# Fitting a minibinder to a bacterial RES domain

Our starting design is a 92-residue minibinder that lays a row of β-strands against a bacterial RES domain-containing protein.

The target sequence: MFLYRAFPWLSSARPGEPGHPLYVPSPQGAGRADNPEHYLSLYLSSAPAGAVAEAFGNFPSWTPNIFVRPELPGLVRALGTYQLSEDARICDLDDAPTLGRLGLRPSDVVTRQTEITQRWALRIFREGQWIGFRWWSYYDPRWYSYALWERSRLSVERVEPLALDHPAVIEAADVLRRPRAT

The starting binder: GRVKFEVEVDDDIIEIDLDLDVPEAEARVNGEPAEVKLLKLGPDLWFLKVEGRSFTVQVLPNPDDNTATVTVQDNESDFGGGVVERTEVPID

In silico complex, binder last:
């Protein structure tokens, strides 16, 4: 299946280097699934617009320069398309039997208290059969967010620089009711 | 005009005093002066780097008063899960 991520891209970056599509910034610790003593988390969306919403949804106004990343020459905000291997096992937190088995309520999944989410994310990791988990997006319930601790199950299909006229940006701005200012 | 705002990252408090007209800023980390690198990206958008942490900051003046809405995104967190601050502050 395809997954999507909006990320700072450098086309010359090698694996493990900043700007590579599979690079995870370090240190981690602030993310909902982050347990850096145990694993590194890669966050993805089920939809191109969902990935854009996660990356830019906090900005009240979307201007052309939100895609600029001046940390390195040639670094640009881009949409990555990834293929997840078909044998990859994802723990689905939008499944009521799964929540019941884990002793979780929907409120435990969507809480802003990252100590709570990091604790149950570690429990899912320790079950040993999952490469990550998914939950519903804050922005639109048709979109799913993924946290993966096993990046070897992803292959990079393509990378597209982002701009205000990119179809994913147009859709995300419409869903979130964000003005796009030129 | 100038705006002052704070960002909390990994138990550190980063205080920023940003000049909206001349691309200059002052920073403090836990009350101590810190070096800041600043780049204006557009009319309402800045890039900041403080002690190895980078931020994208949007400042939108509110039309009804002498305040601005400041949105700060921590560029070092994974997108969709990073620390984000949004505050209304006076324009000085």

The target presents a loop bearing N58, F59, P60 and S61, a short helical stretch with N65 and I66, and then another loop with R69, P70 and E71. The binder's T56, Q58, L60, T71 and Q73 gather around the first loop. Its L45 rests on the helical stretch, and its L39 and F47 cover target P70. Off to one side, a binder loop uses D78 to form a salt bridge with target R5.

Every structure here is a model, and every change in binding is a computer prediction, with nothing measured at the bench. We compare each mutant with the running best, which at first is the starting design.

## 1. F47Y/S54T/R86M

With F47Y/S54T/R86M, predicted affinity falls. Binder Y47 covers target P70 and E71 much as phenylalanine does, but T54 gives up serine's hydrogen bond to E71, and M86 loses arginine's bond to the backbone of target N58. The missing polar contacts are a plausible cause, though we cannot separate the swaps.

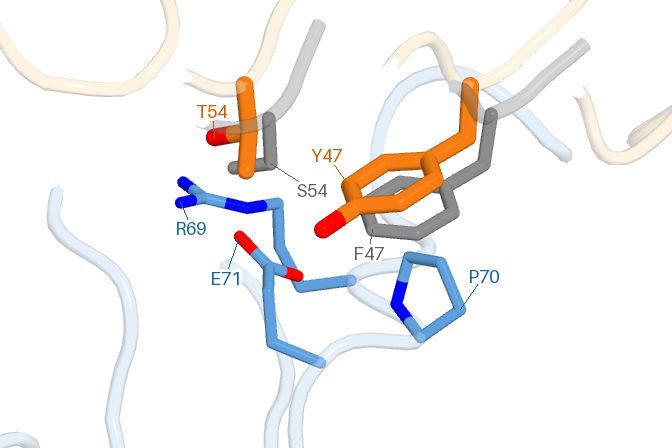
F47Y and S54T near target R69, P70 and E71, with old side chains in gray, new ones in orange and target residues in blue. In every panel, a dashed line is a polar contact in that particular model; the text follows the consensus of the predictions, so the two can differ.

## 2. S54Q/Q58F/G80H

Predicted affinity decreases sharply for S54Q/Q58F/G80H. In the running best, all three binder positions make hydrogen bonds: S54 to target E71, Q58 to the backbone of S61, and G80, backbone to backbone, to E54. The mutant cannot be placed reliably on the target, so we have no new contacts to interpret.

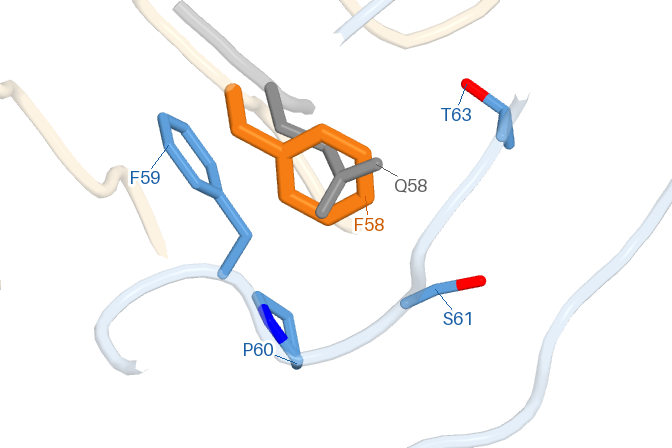
Q58F shown with target F59, P60, S61 and T63.

## 3. Q58F/R86V

Q58F/R86V brings a large fall in predicted affinity. The binder's new ring at 58 lies against target F59 and P60, but it cannot hydrogen-bond to the S61 backbone as glutamine does. Valine at 86 likewise loses the bond to target N58, and binder L60 comes off P60. This loop appears to need polar partners for its backbone as well as cover for its rings.

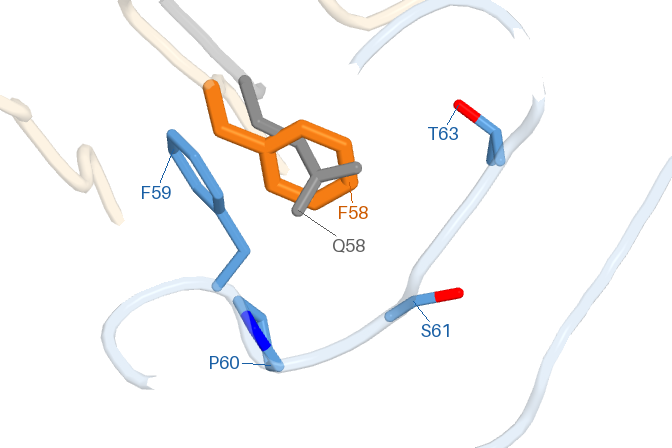
Q58F beside target F59, P60, S61 and T63.

## 4. F79G/G80P/R86N

For F79G/G80P/R86N, predicted affinity is essentially unchanged, and the running best stays. Binder F79 only grazes the target in this pose, so little contact goes with its ring. Proline at 80 trades a backbone hydrogen bond for packing against target Y43, E54 and W135. Asparagine at 86 keeps the bond to the target's N58 backbone, which suggests that this job needs a donor but not necessarily a charge.

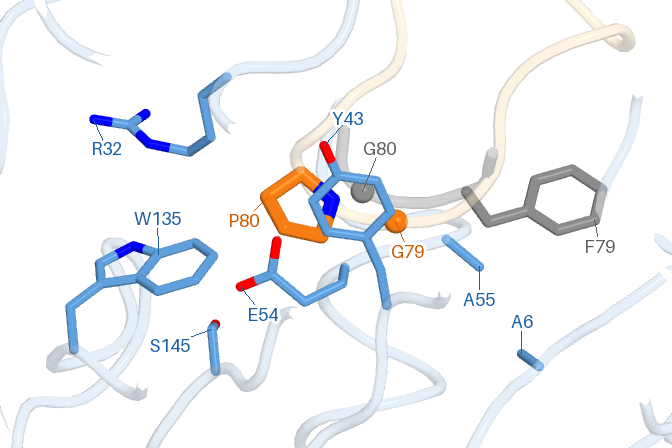
F79G and G80P among target residues including Y43, E54 and W135.

## 5. S54V/Q73E

Predicted affinity falls steeply with S54V/Q73E. Binder V54 touches target E71 but has no hydroxyl to bond with it. Glutamate at 73 stays against target F59 and gains a salt bridge to R77, yet it loses the hydrogen bond to the A55 backbone. A carboxylate lacks glutamine's donor group, and the new charge pair apparently does not make up for what the two swaps remove.

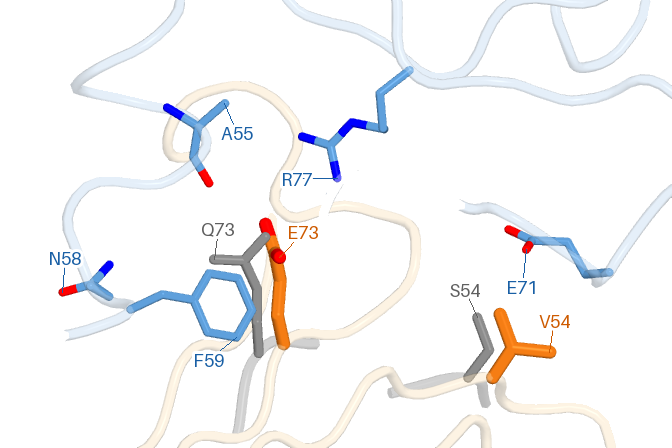
Q73E and S54V with target A55, N58, F59, E71 and R77.

## 6. P43Y/L45F

With P43Y/L45F, predicted affinity rises, and this mutant becomes the running best. At binder position 45, leucine touches target N65 and I66, while the larger phenylalanine reaches F59 as well. The tyrosine at 43 only brushes the target, but its neighbor D44 now hydrogen-bonds to target T63, and binder L41 settles against V68.

Hydrogen bonds from binder S54, N75 and G80 disappear, so they are evidently dispensable in this setting. The gain may come from the larger ring, from replacing a rigid proline next to D44, or from both.

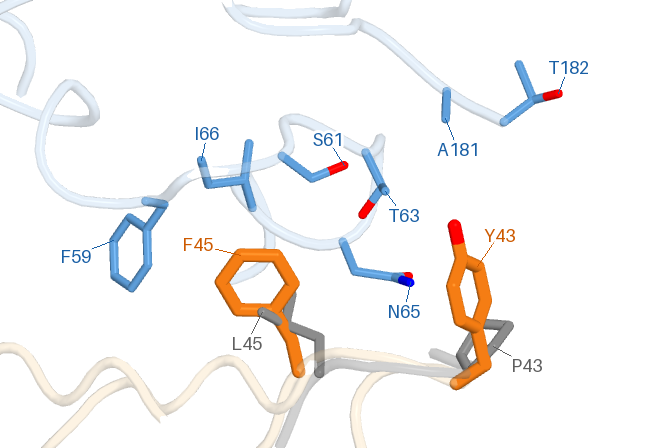
L45F and P43Y near target F59, T63, N65 and I66.

## 7. Q58L/D78N

Q58L/D78N makes predicted affinity fall a long way. Leucine at binder position 58 contacts target F59 and P60 but drops the S61 backbone bond. Neutral N78 loses the salt bridge to target R5 and lies against the target's Y43 instead. The whole pose shifts, and binder D44 loses its bonds to T63 and N65. Either swap could be responsible, since each removes a polar anchor.

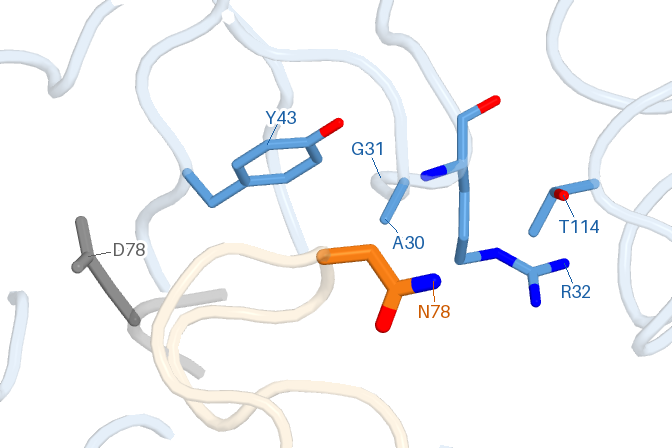
D78N near target A30, G31, R32 and Y43, with the old binder superimposed on the new pose.

## 8. F47W/F79G/V83F

Predicted affinity decreases with F47W/F79G/V83F. Binder W47 keeps the contact with target P70 and E71, and position 83 makes no lasting contact before or after. The conspicuous change is at 79. In the current running best, that phenylalanine nestles against target Y43, L44, S45, E54 and S145, and glycine leaves the site nearly empty. Mutant 4 tolerates the same swap, perhaps because the ring is hardly engaged in the starting design and P80 adds packing there.

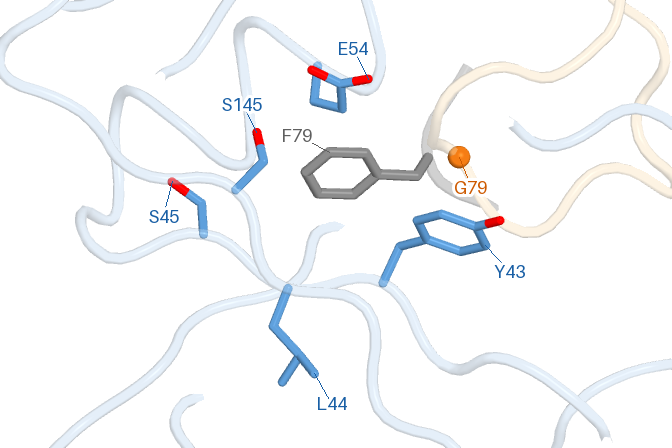
F79G at target Y43, L44, S45, E54 and S145.

## 9. T56A/N75T/F79H

The swaps T56A/N75T/F79H give a fall in predicted affinity. Alanine at binder position 56 scarcely reaches target F59, and T75 exchanges packing on R69 for a backbone hydrogen bond. Histidine, smaller and more polar than phenylalanine, keeps only target Y43 from the site around position 79. Thinner packing in both areas is a likely explanation.

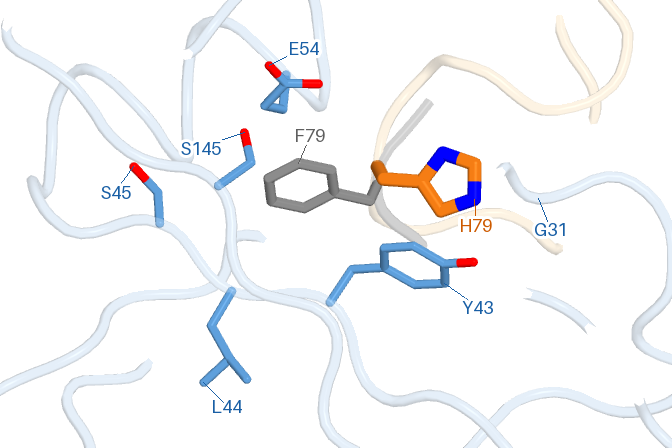
F79H with target residues including Y43, L44, S45, E54 and S145.

## 10. F79Y/G81I/G82V

For F79Y/G81I/G82V, predicted affinity falls. The binder's ring at 79 leaves its site for target P8, Y23 and P25. Isoleucine at 81 now presses on target A30 and G31, while V82 only skims N58. The added hydroxyl may fit the old site poorly, or replacing two flexible glycines with branched residues may redirect the loop.

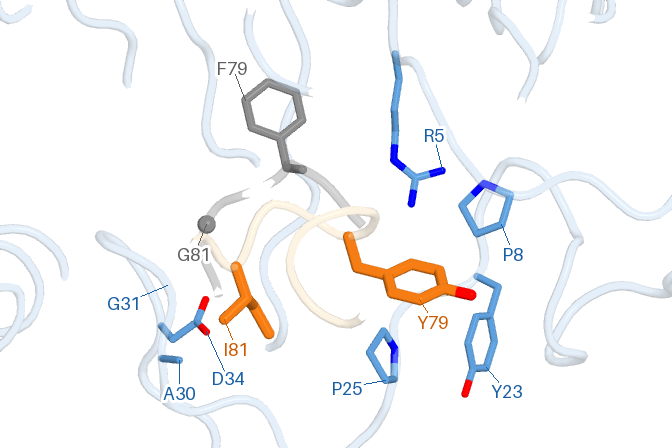
F79Y and G81I near target P8, Y23, P25, A30 and G31, with the old binder superimposed on the new pose.

## 11. F45I/Q58Y/F79Q

A large decrease in predicted affinity follows F45I/Q58Y/F79Q. These swaps remove the binder's ring on target F59, N65 and I66, its amide bonded to S61, and its ring beside target Y43. No dependable binding arrangement emerges, so we cannot say which change matters most.

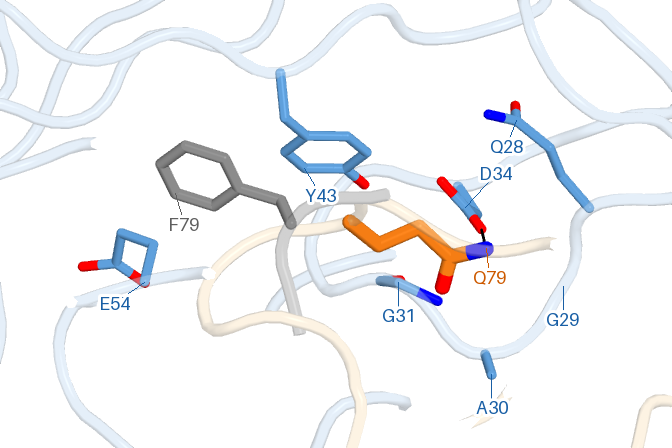
F79Q shown with target residues including G31, D34, Y43 and E54.

## 12. F47W/G81A/V83F

Predicted affinity increases with F47W/G81A/V83F, and we carry all three swaps forward into a new running best. Tryptophan at binder position 47 offers a broader face to target P70 and E71. Alanine at 81 makes a firm contact with target G31, which glycine only grazes. Binder F83 still has no persistent partner.

Compare mutant 8, which shares F47W and V83F but removes F79 and leaves G81 alone. The opposite outcomes point to keeping the ring at 79, adding the methyl at 81, or both. Neither mutant shows that the tryptophan helps by itself.

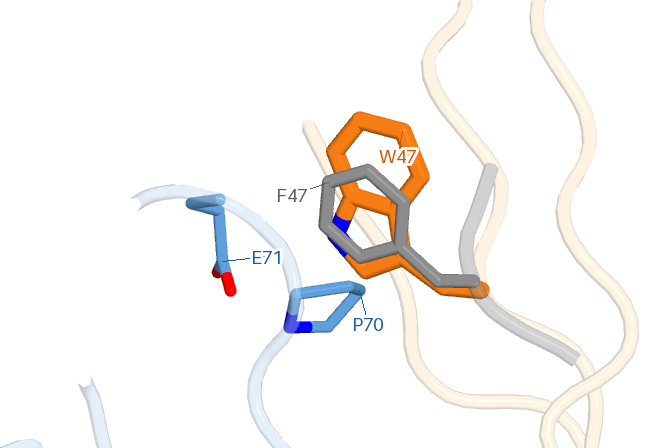
F47W against target P70 and E71.

## 13. L60I/Q73R

With L60I/Q73R, predicted affinity falls sharply. Binder I60 still rests on target P60. Arginine at 73 retains the A55 backbone bond and the contact with F59, but it loses the hydrogen bond that glutamine makes to target N58 in the running best, and it brings a positive charge close to target R77. Binder L41 also slips off V68 and P70. Repulsion may contribute, but glutamate also fares badly in mutant 5, so the broader inference is that a neutral amide suits this spot.

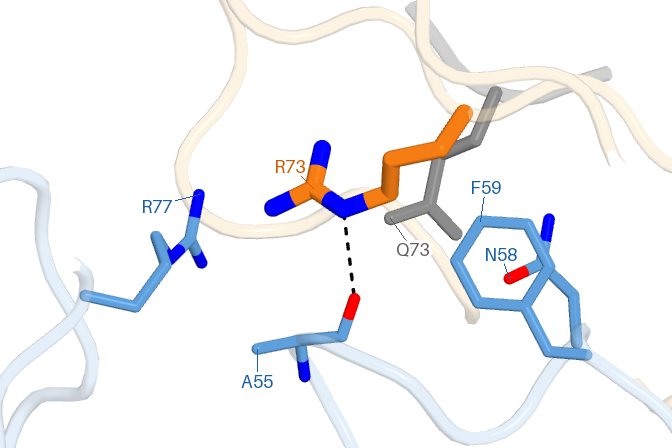
Q73R among target A55, N58, F59 and R77.

## 14. F45V/E76Q/D78E

F45V/E76Q/D78E leaves predicted affinity about level, so the running best is unchanged. Binder V45 keeps target N65 but no longer reaches F59 or I66. Glutamate at 78 preserves the R5 salt bridge and adds contact with target P25, while Q76 stays at the fringe. Gains and losses may cancel here, but the ring at 45 is evidently not indispensable.

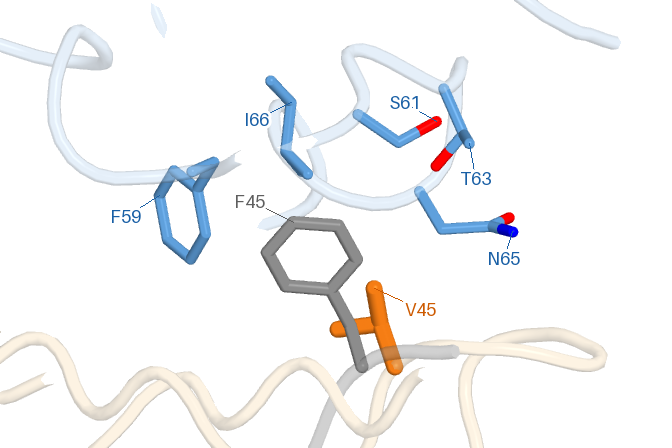
F45V with target F59, S61, T63, N65 and I66.

## 15. Y43P/F45V/D78E

Predicted affinity decreases for Y43P/F45V/D78E. Binder V45 and E78 make the same contacts as in mutant 14, so the difference lies in restoring proline at 43 and leaving E76 in place. Neither tyrosine nor proline at 43 has much contact with the target, so the contacts offer little explanation. An effect of proline on the binder's loop shape would fit both this result and mutant 6.

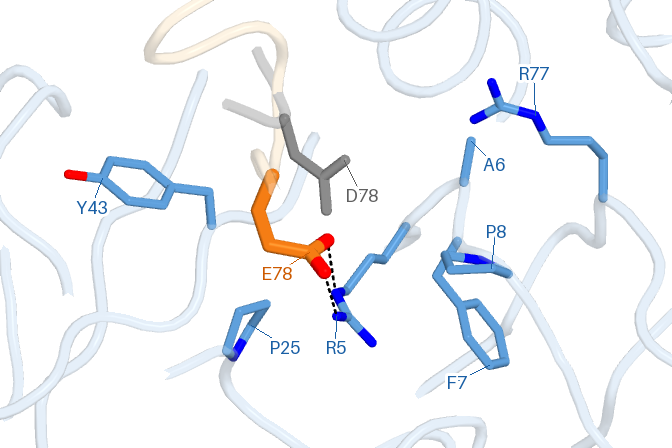
D78E near target residues including R5, P25 and R77.

## 16. G42Y/S54Y

G42Y/S54Y produces a steep fall in predicted affinity. Both positions only lightly touch the target in the running best. Now binder Y42 makes a backbone hydrogen bond to target N65, and Y54 leans on E71. Meanwhile binder D44 loses its hold on T63, and L41 leaves V68. The bulky rings may gain their own contacts by displacing more useful ones.

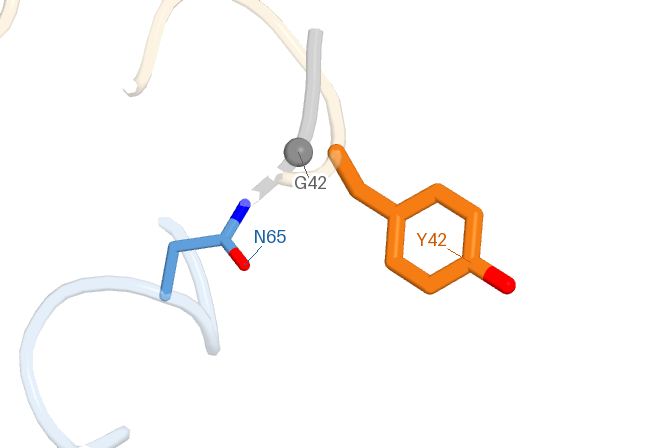
G42Y beside target N65.

## What this target asks of a binder

The best design overall is mutant 12, which carries P43Y/L45F/F47W/G81A/V83F. Its modelled interface is confident, and its predicted affinity is far above that of the starting design.

Its sequence: GRVKFEVEVDDDIIEIDLDLDVPEAEARVNGEPAEVKLLKLGYDFWWLKVEGRSFTVQVLPNPDDNTATVTVQDNESDFGAGFVERTEVPID

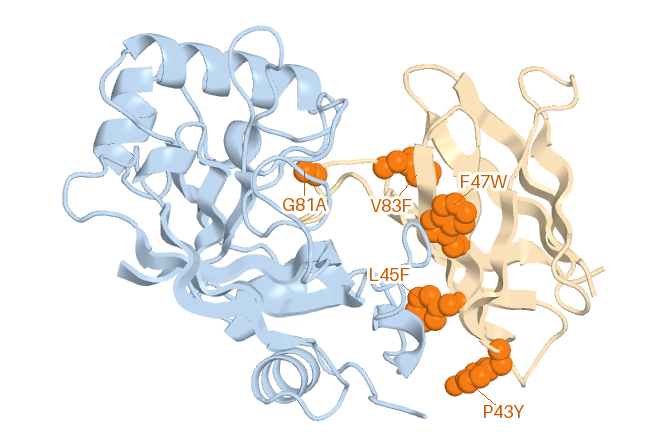
The final complex, with the target in pale blue, the binder in pale orange and side chains that differ from the start as orange spheres.

Because the swaps come in groups, our conclusions about single positions remain inferences. Around target F59 and P60, the predictions favor packing from binder T56, L60 and T71 together with neutral glutamines at 58 and 73, which bond to the target's S61 and A55 backbones. Every mutant with a hydrophobic or aromatic residue at 58, or a charge at 73, shows a large fall in predicted affinity. Binder position 86 seems best served by a donor, arginine or asparagine, for the N58 backbone.

From target N65 to E71, the predictions favor hydrophobic cover: binder L39 and L41, a large aromatic at 47, and phenylalanine at 45, although valine can be tolerated there. Binder D44 adds hydrogen bonds to target T63 and N65. In the binder's outlying loop, the favored pattern is an acid at 78 for target R5, phenylalanine at 79 for the site beside target Y43, and a small alanine at 81 against G31.

The predictions lean against proline at binder position 43, anything larger than serine at 54, and added bulk at 42 or 82. Above all, they favor adding packing only where it leaves the glutamines' hydrogen bonds to the target backbone intact.